User: Which surface of the target does this minibinder cover? The target is an EF-hand superfamily calcium-binding protein from Allokutzneria.

Target: MVADILVRKYTKIFKLYDSNRNGYIEKADVNRMKSQYLMAFDESPTSEKGRAVSERWDAFWAALTSSLDHDQDGQVSRDEFLNGFGALALGDSDTFDAVLRPLIETAFTLMDTDGSGSVSVAEFRRFQRAVGNGDQADAAIAQLDKDGDGMISLEELVQNAREFLTSPDLDSTGNWLLGDV

Starting binder: SAAEKFRKMLDNAYDKEGLTYIAKYAYKDAGGKDNMKKGIEELLKFYGISWEELDEELQERVIKLFESFN

Predicted structure:
Amino acid sequence: MVADILVRKYTKIFKLYDSNRNGYIEKADVNRMKSQYLMAFDESPTSEKGRAVSERWDAFWAALTSSLDHDQDGQVSRDEFLNGFGALALGDSDTFDAVLRPLIETAFTLMDTDGSGSVSVAEFRRFQRAVGNGDQADAAIAQLDKDGDGMISLEELVQNAREFLTSPDLDSTGNWLLGDV
Amino acid sequence: SAAEKFRKMLDNAYDKEGLTYIAKYAYKDAGGKDNMKKGIEELLKFYGISWEELDEELQERVIKLFESFN
């Protein structure tokens, strides 16, 4: 049984992806996320970065659906998502690093427009709005920018994302990656 | 079908905004009106759909979308 906090965190992710609230995630929802990321950062879909975004989301979808037994044409229910996404996140570090870490890195690459290795709080806020979580952005930033320098490194983002997706600890600061769960 | 899913995207205001964004960049990156076929191919590749999967009505809607960028 997955811990209650993890169920709540995965359910929040499911709801962000199921934007039409039909109770299922489909390949079209993945395509929406791809387009929202590119639009938020004014990135061409045919650029090297834009193609990388598409490749990483498609790989995520393939990995998610490969772990599921579904008779529907590419539809993933909430319960199937909790099980399949949980397997990707909690299975082992190799699986997380192969599937989920590249999505985080691709988002970071879009946010880090000057290639400095850090993203500003403003860029992170823009990302949160793009994924439909804009009302929680300030809460997330307050927990993620612990140094108060207005910058978030790739390492900080990856560490917090890993904690968000894997930690059952109610006091984990990573619980705040998408704000208040 | 693939065509029905694509039609739903064109009919939904939220999905159409993202689709139009992708189309506009595909159009521009392909070379604009002088190379619209390549731009349309890139749009459809982004969504994993072939031109042949679209019925004639949807094909015309895609062409008109790209023509609106001229």

Model: The 70-residue binder uses its second and third helices to cover a target helix from N31 to M39, the following loop around P45, and R51 beyond it. All structures and binding outcomes here are computed, and none has been checked by experiment.

User: With the starting binder as the parent, what does I22Q/F46Y do?

Model: It is predicted to bind much more weakly. Binder I22, on helix 2, rests against target S35 and P45. Binder F46, on helix 3, touches both of those plus K34 and L38. Added polarity may disturb this shared patch, but the two mutations' effects cannot be separated.

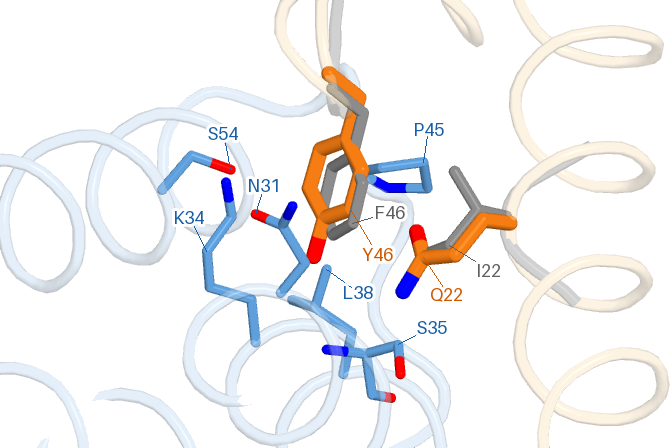
I22Q/F46Y overlaid on the parent's pose near target S35, L38 and P45, with old side chains gray, new ones orange and target residues blue. Dashes in these pictures mark polar contacts in a single prediction; the text counts only contacts that most of the models share.

User: What about Y21V?

Model: This mutation is predicted to diminish binding sharply. Binder Y21, on helix 2, lies against target L38 and M39 and hydrogen-bonds to the backbones of L38 and E43. Valine lacks both the reach and the hydroxyl, which may be why the variant has no reliable pose.

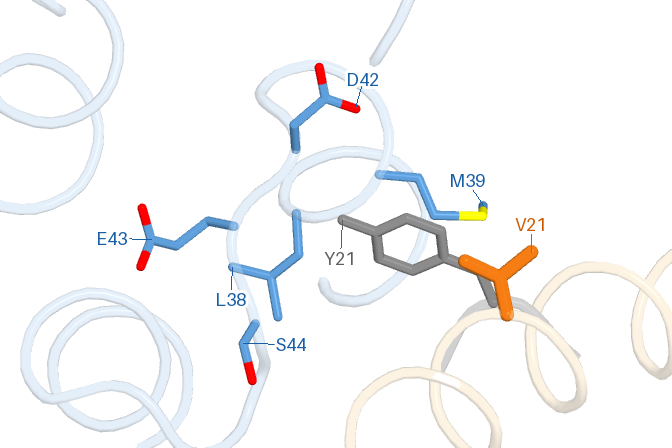
Y21V beside target L38, M39 and E43.

User: How does F46L fare?

Model: Much weaker binding is predicted, and the binder cannot be placed with confidence. Leucine is still hydrophobic, so the site between target K34, L38 and P45 probably calls for the ring's size or flat shape too.

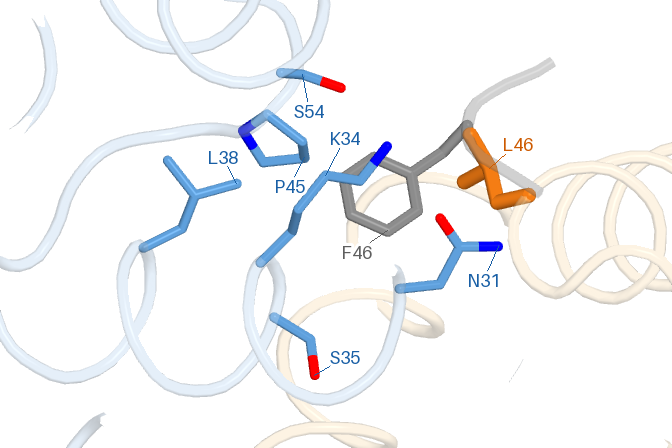
F46L among target K34, S35, L38 and P45.

User: And Y21N/D29E?

Model: The pair is predicted to be very harmful. It removes the tyrosine ring and lengthens binder D29, a helix 2 residue that hydrogen-bonds to target S44 and T46. The new contacts are uncertain, and either change could be responsible.

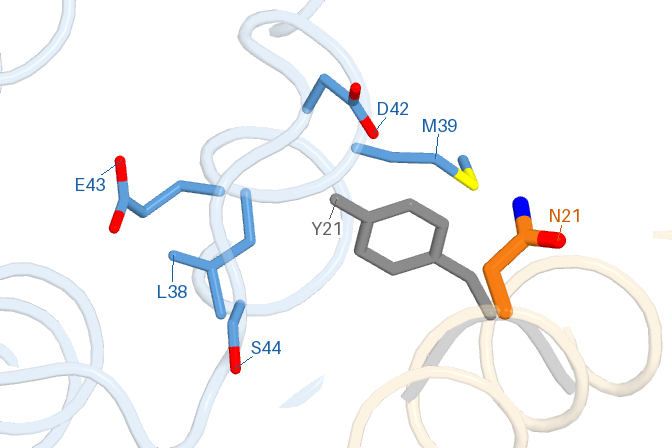
Y21N overlaid on the parent's pose near target L38, M39 and E43.

User: What happens with I22Y/Y47N?

Model: Predicted binding falls steeply, leaving no dependable pose. Tyrosine at binder position 22 may crowd target S35 and P45, while shortening Y47 on helix 3 may cost its contact with target N31. This trial isolates neither effect.

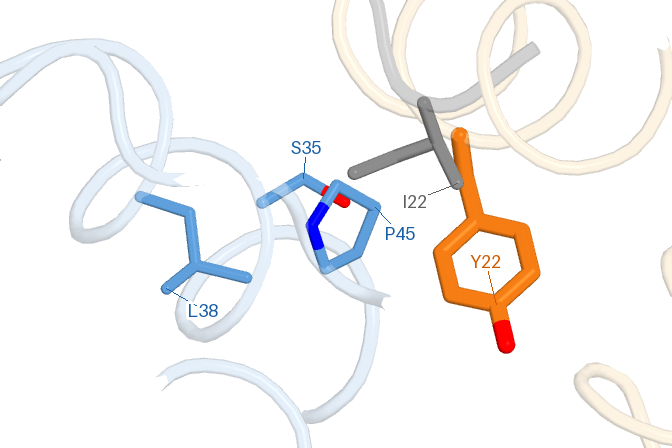
I22Y beside target S35, L38 and P45.

User: What does D29L do?

Model: It is predicted to diminish binding greatly. Aspartate accepts hydrogen bonds from target S44 and T46, which a leucine side chain cannot do. That is a plausible cause, though the variant's placement is unresolved.

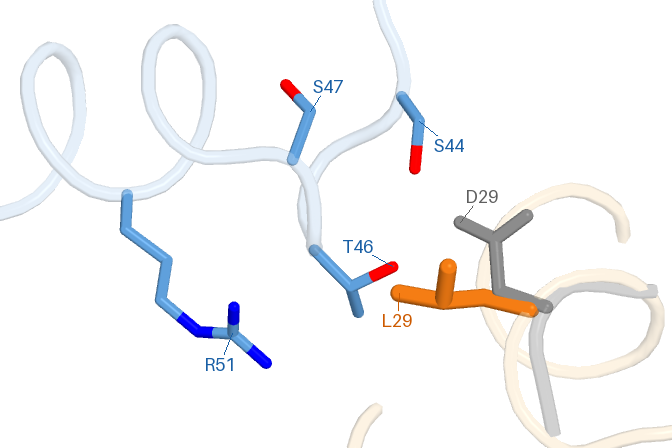
D29L overlaid on the parent's pose near target S44 and T46.

User: How about F46M?

Model: This variant is predicted to bind more weakly. The ring's packing disappears, and the residue's backbone hydrogen bond switches from target K34 to N31. Binder K5 gains hydrogen bonds to target N20 and N22, but these apparently do not make up for the ring.

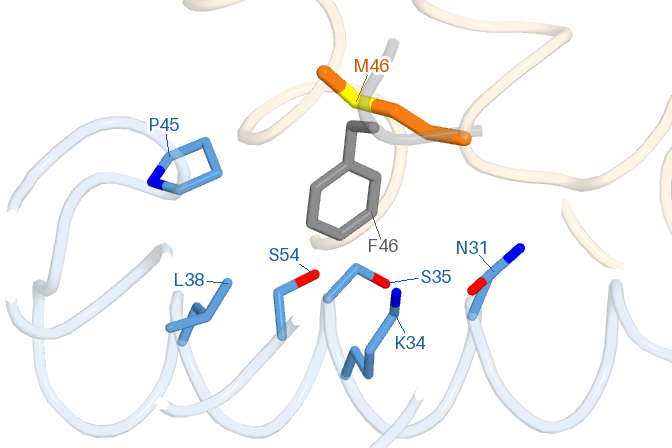
F46M with target N31, K34, L38 and P45.

User: And Y21N by itself?

Model: It too is predicted to be very harmful, so the earlier pair did not need D29E to lose ground. No trustworthy pose emerges. Asparagine can form hydrogen bonds, but is probably too short to replace tyrosine's links to target L38 and E43.

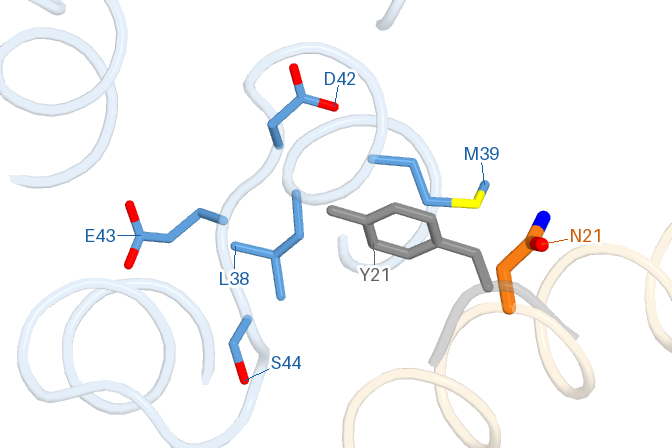
Y21N beside target L38, M39 and E43.

User: What comes of D29Q?

Model: Binding is predicted to be far weaker, with an uncertain pose. Glutamine is polar, yet longer than aspartate and uncharged, which suggests that polarity alone does not satisfy target S44 and T46.

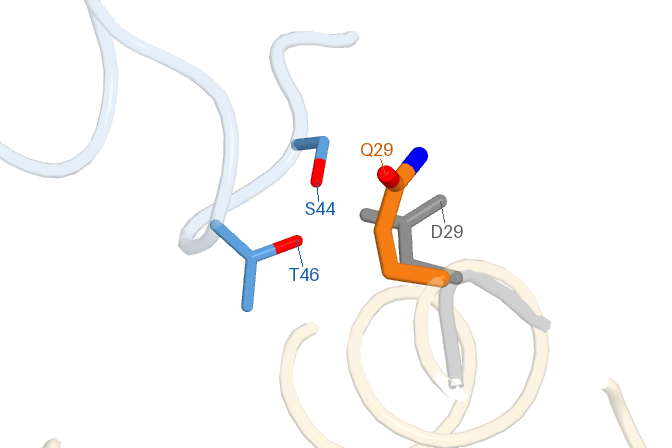
D29Q overlaid on the parent's pose near target S44 and T46.

User: What about D15Q/F46D?

Model: Together they are predicted to diminish binding severely. Binder D15, on helix 2, gives up the charge behind its salt bridge to target R32, and a carboxylate replaces the ring beside target L38 and P45. Both seem costly, but their shares and new contacts are unknown.

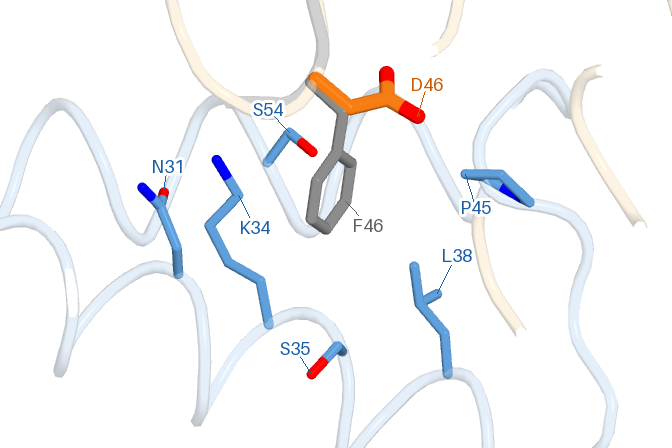
F46D overlaid on the parent's pose near target K34, L38 and P45.

User: How does E42R compare with the parent?

Model: It is predicted to bind far more weakly. Binder E42, on helix 3, touches target T46 and forms a salt bridge with R51. Reversing the charge probably turns attraction into repulsion, although there is no reliable structure to show it.

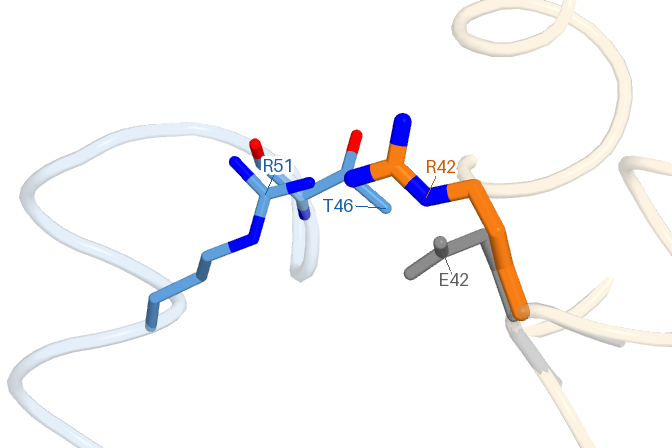
E42R overlaid on the parent's pose near target T46 and R51.

User: And D29Y/Y47F?

Model: A large loss of binding is predicted, and the pose is unclear. A bulky ring replaces the aspartate at target S44 and T46, while the tyrosine by target N31 loses its hydroxyl. The other D29 variants make D29Y a suspect, but Y47F cannot be judged separately.

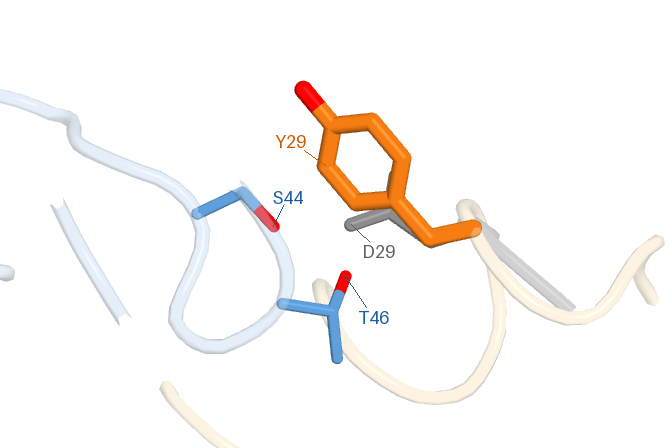
D29Y overlaid on the parent's pose near target S44 and T46.

User: What does F46T do?

Model: It is predicted to be harmful, so the starting binder remains the parent. Small, branched threonine probably cannot span target K34, L38 and P45 as the ring does. With no dependable pose, contacts cannot explain why it costs less than leucine.

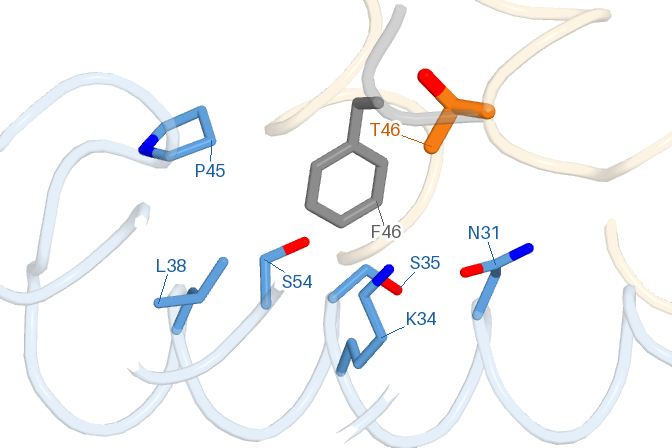
F46T among target K34, S35, L38 and P45.

User: What happens with Y21V/I22M?

Model: This variant is predicted to bind much more tightly and becomes the parent. Binder V21 loses tyrosine's hydrogen bonds and touches only target M39, but M22 reaches L38 and M39 as well as S35 and P45. The pose shifts: binder Y25 picks up target E43, F46 meets target S54, and K5 hydrogen-bonds to the backbone of target D73, while binder E17 leaves M39.

Since Y21V alone is predicted to be very harmful, I22M makes the difference in this background, perhaps because flexible methionine takes over the packing on target L38. Whether it would help alongside Y21 is unknown.

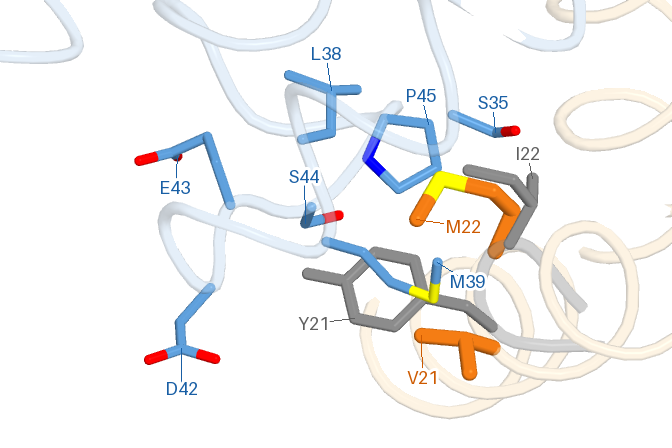
Y21V/I22M with target S35, L38, M39 and P45.

User: What does G18L do on that parent?

Model: It is predicted to boost binding and is carried forward. Binder G18, on helix 2, only grazes target S35 and M39, whereas leucine nestles against R32, S35, Q36 and M39. It probably fills empty space, and may also steady the helix. Elsewhere, binder Y47 gains a hydrogen bond to target S35, F46 loses its contact with that serine, and binder K45 comes near the similarly charged target R51.

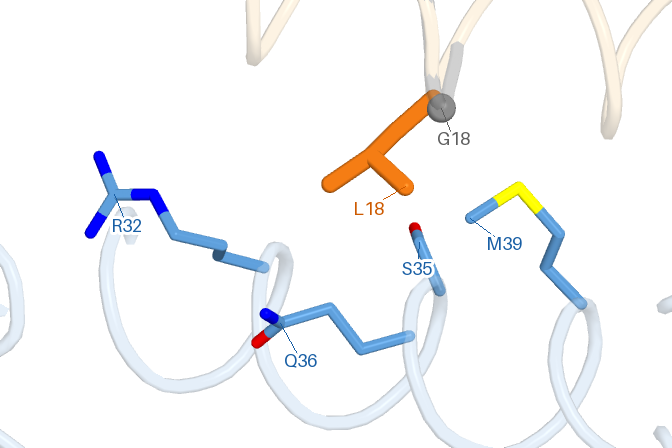
G18L among target R32, S35, Q36 and M39.

User: Which design is best overall?

Model: The G18L/Y21V/I22M variant, which has a confidently modelled interface and is predicted to bind much more tightly than the start.

Its sequence: SAAEKFRKMLDNAYDKELLTVMAKYAYKDAGGKDNMKKGIEELLKFYGISWEELDEELQERVIKLFESFN

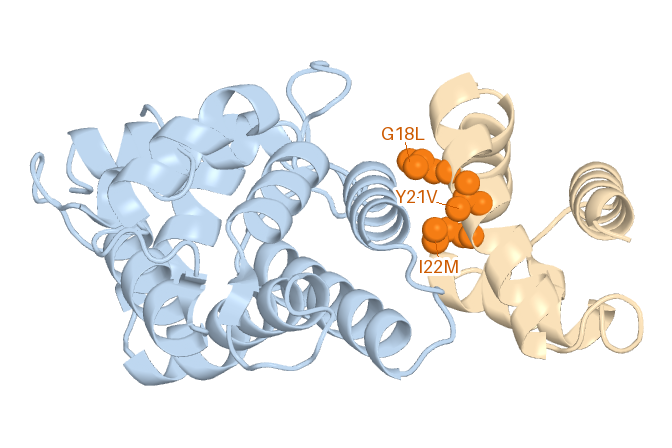
The whole complex, with the target pale blue, the binder pale orange and the G18L/Y21V/I22M side chains as orange spheres.

User: So what does this target want from a binder?

Model: The predictions favor hydrophobic cover over target L38, M39 and P45: leucine at binder position 18, methionine at 22 paired with valine at 21, and phenylalanine at 46. At the edge they favor aspartate at 29 for target S44 and T46, and glutamate at 42 for target R51. Binder D15 pairs with target R32, and Y14, Y25 and Y47 add aromatic packing, though no trial isolates those four.

They argue against replacing binder F46 or D29, placing a positive charge at 42, or shrinking Y21 without methionine beside it. These cautions come from the starting binder, and as Y21V shows, a mutation's predicted effect can depend on its neighbor.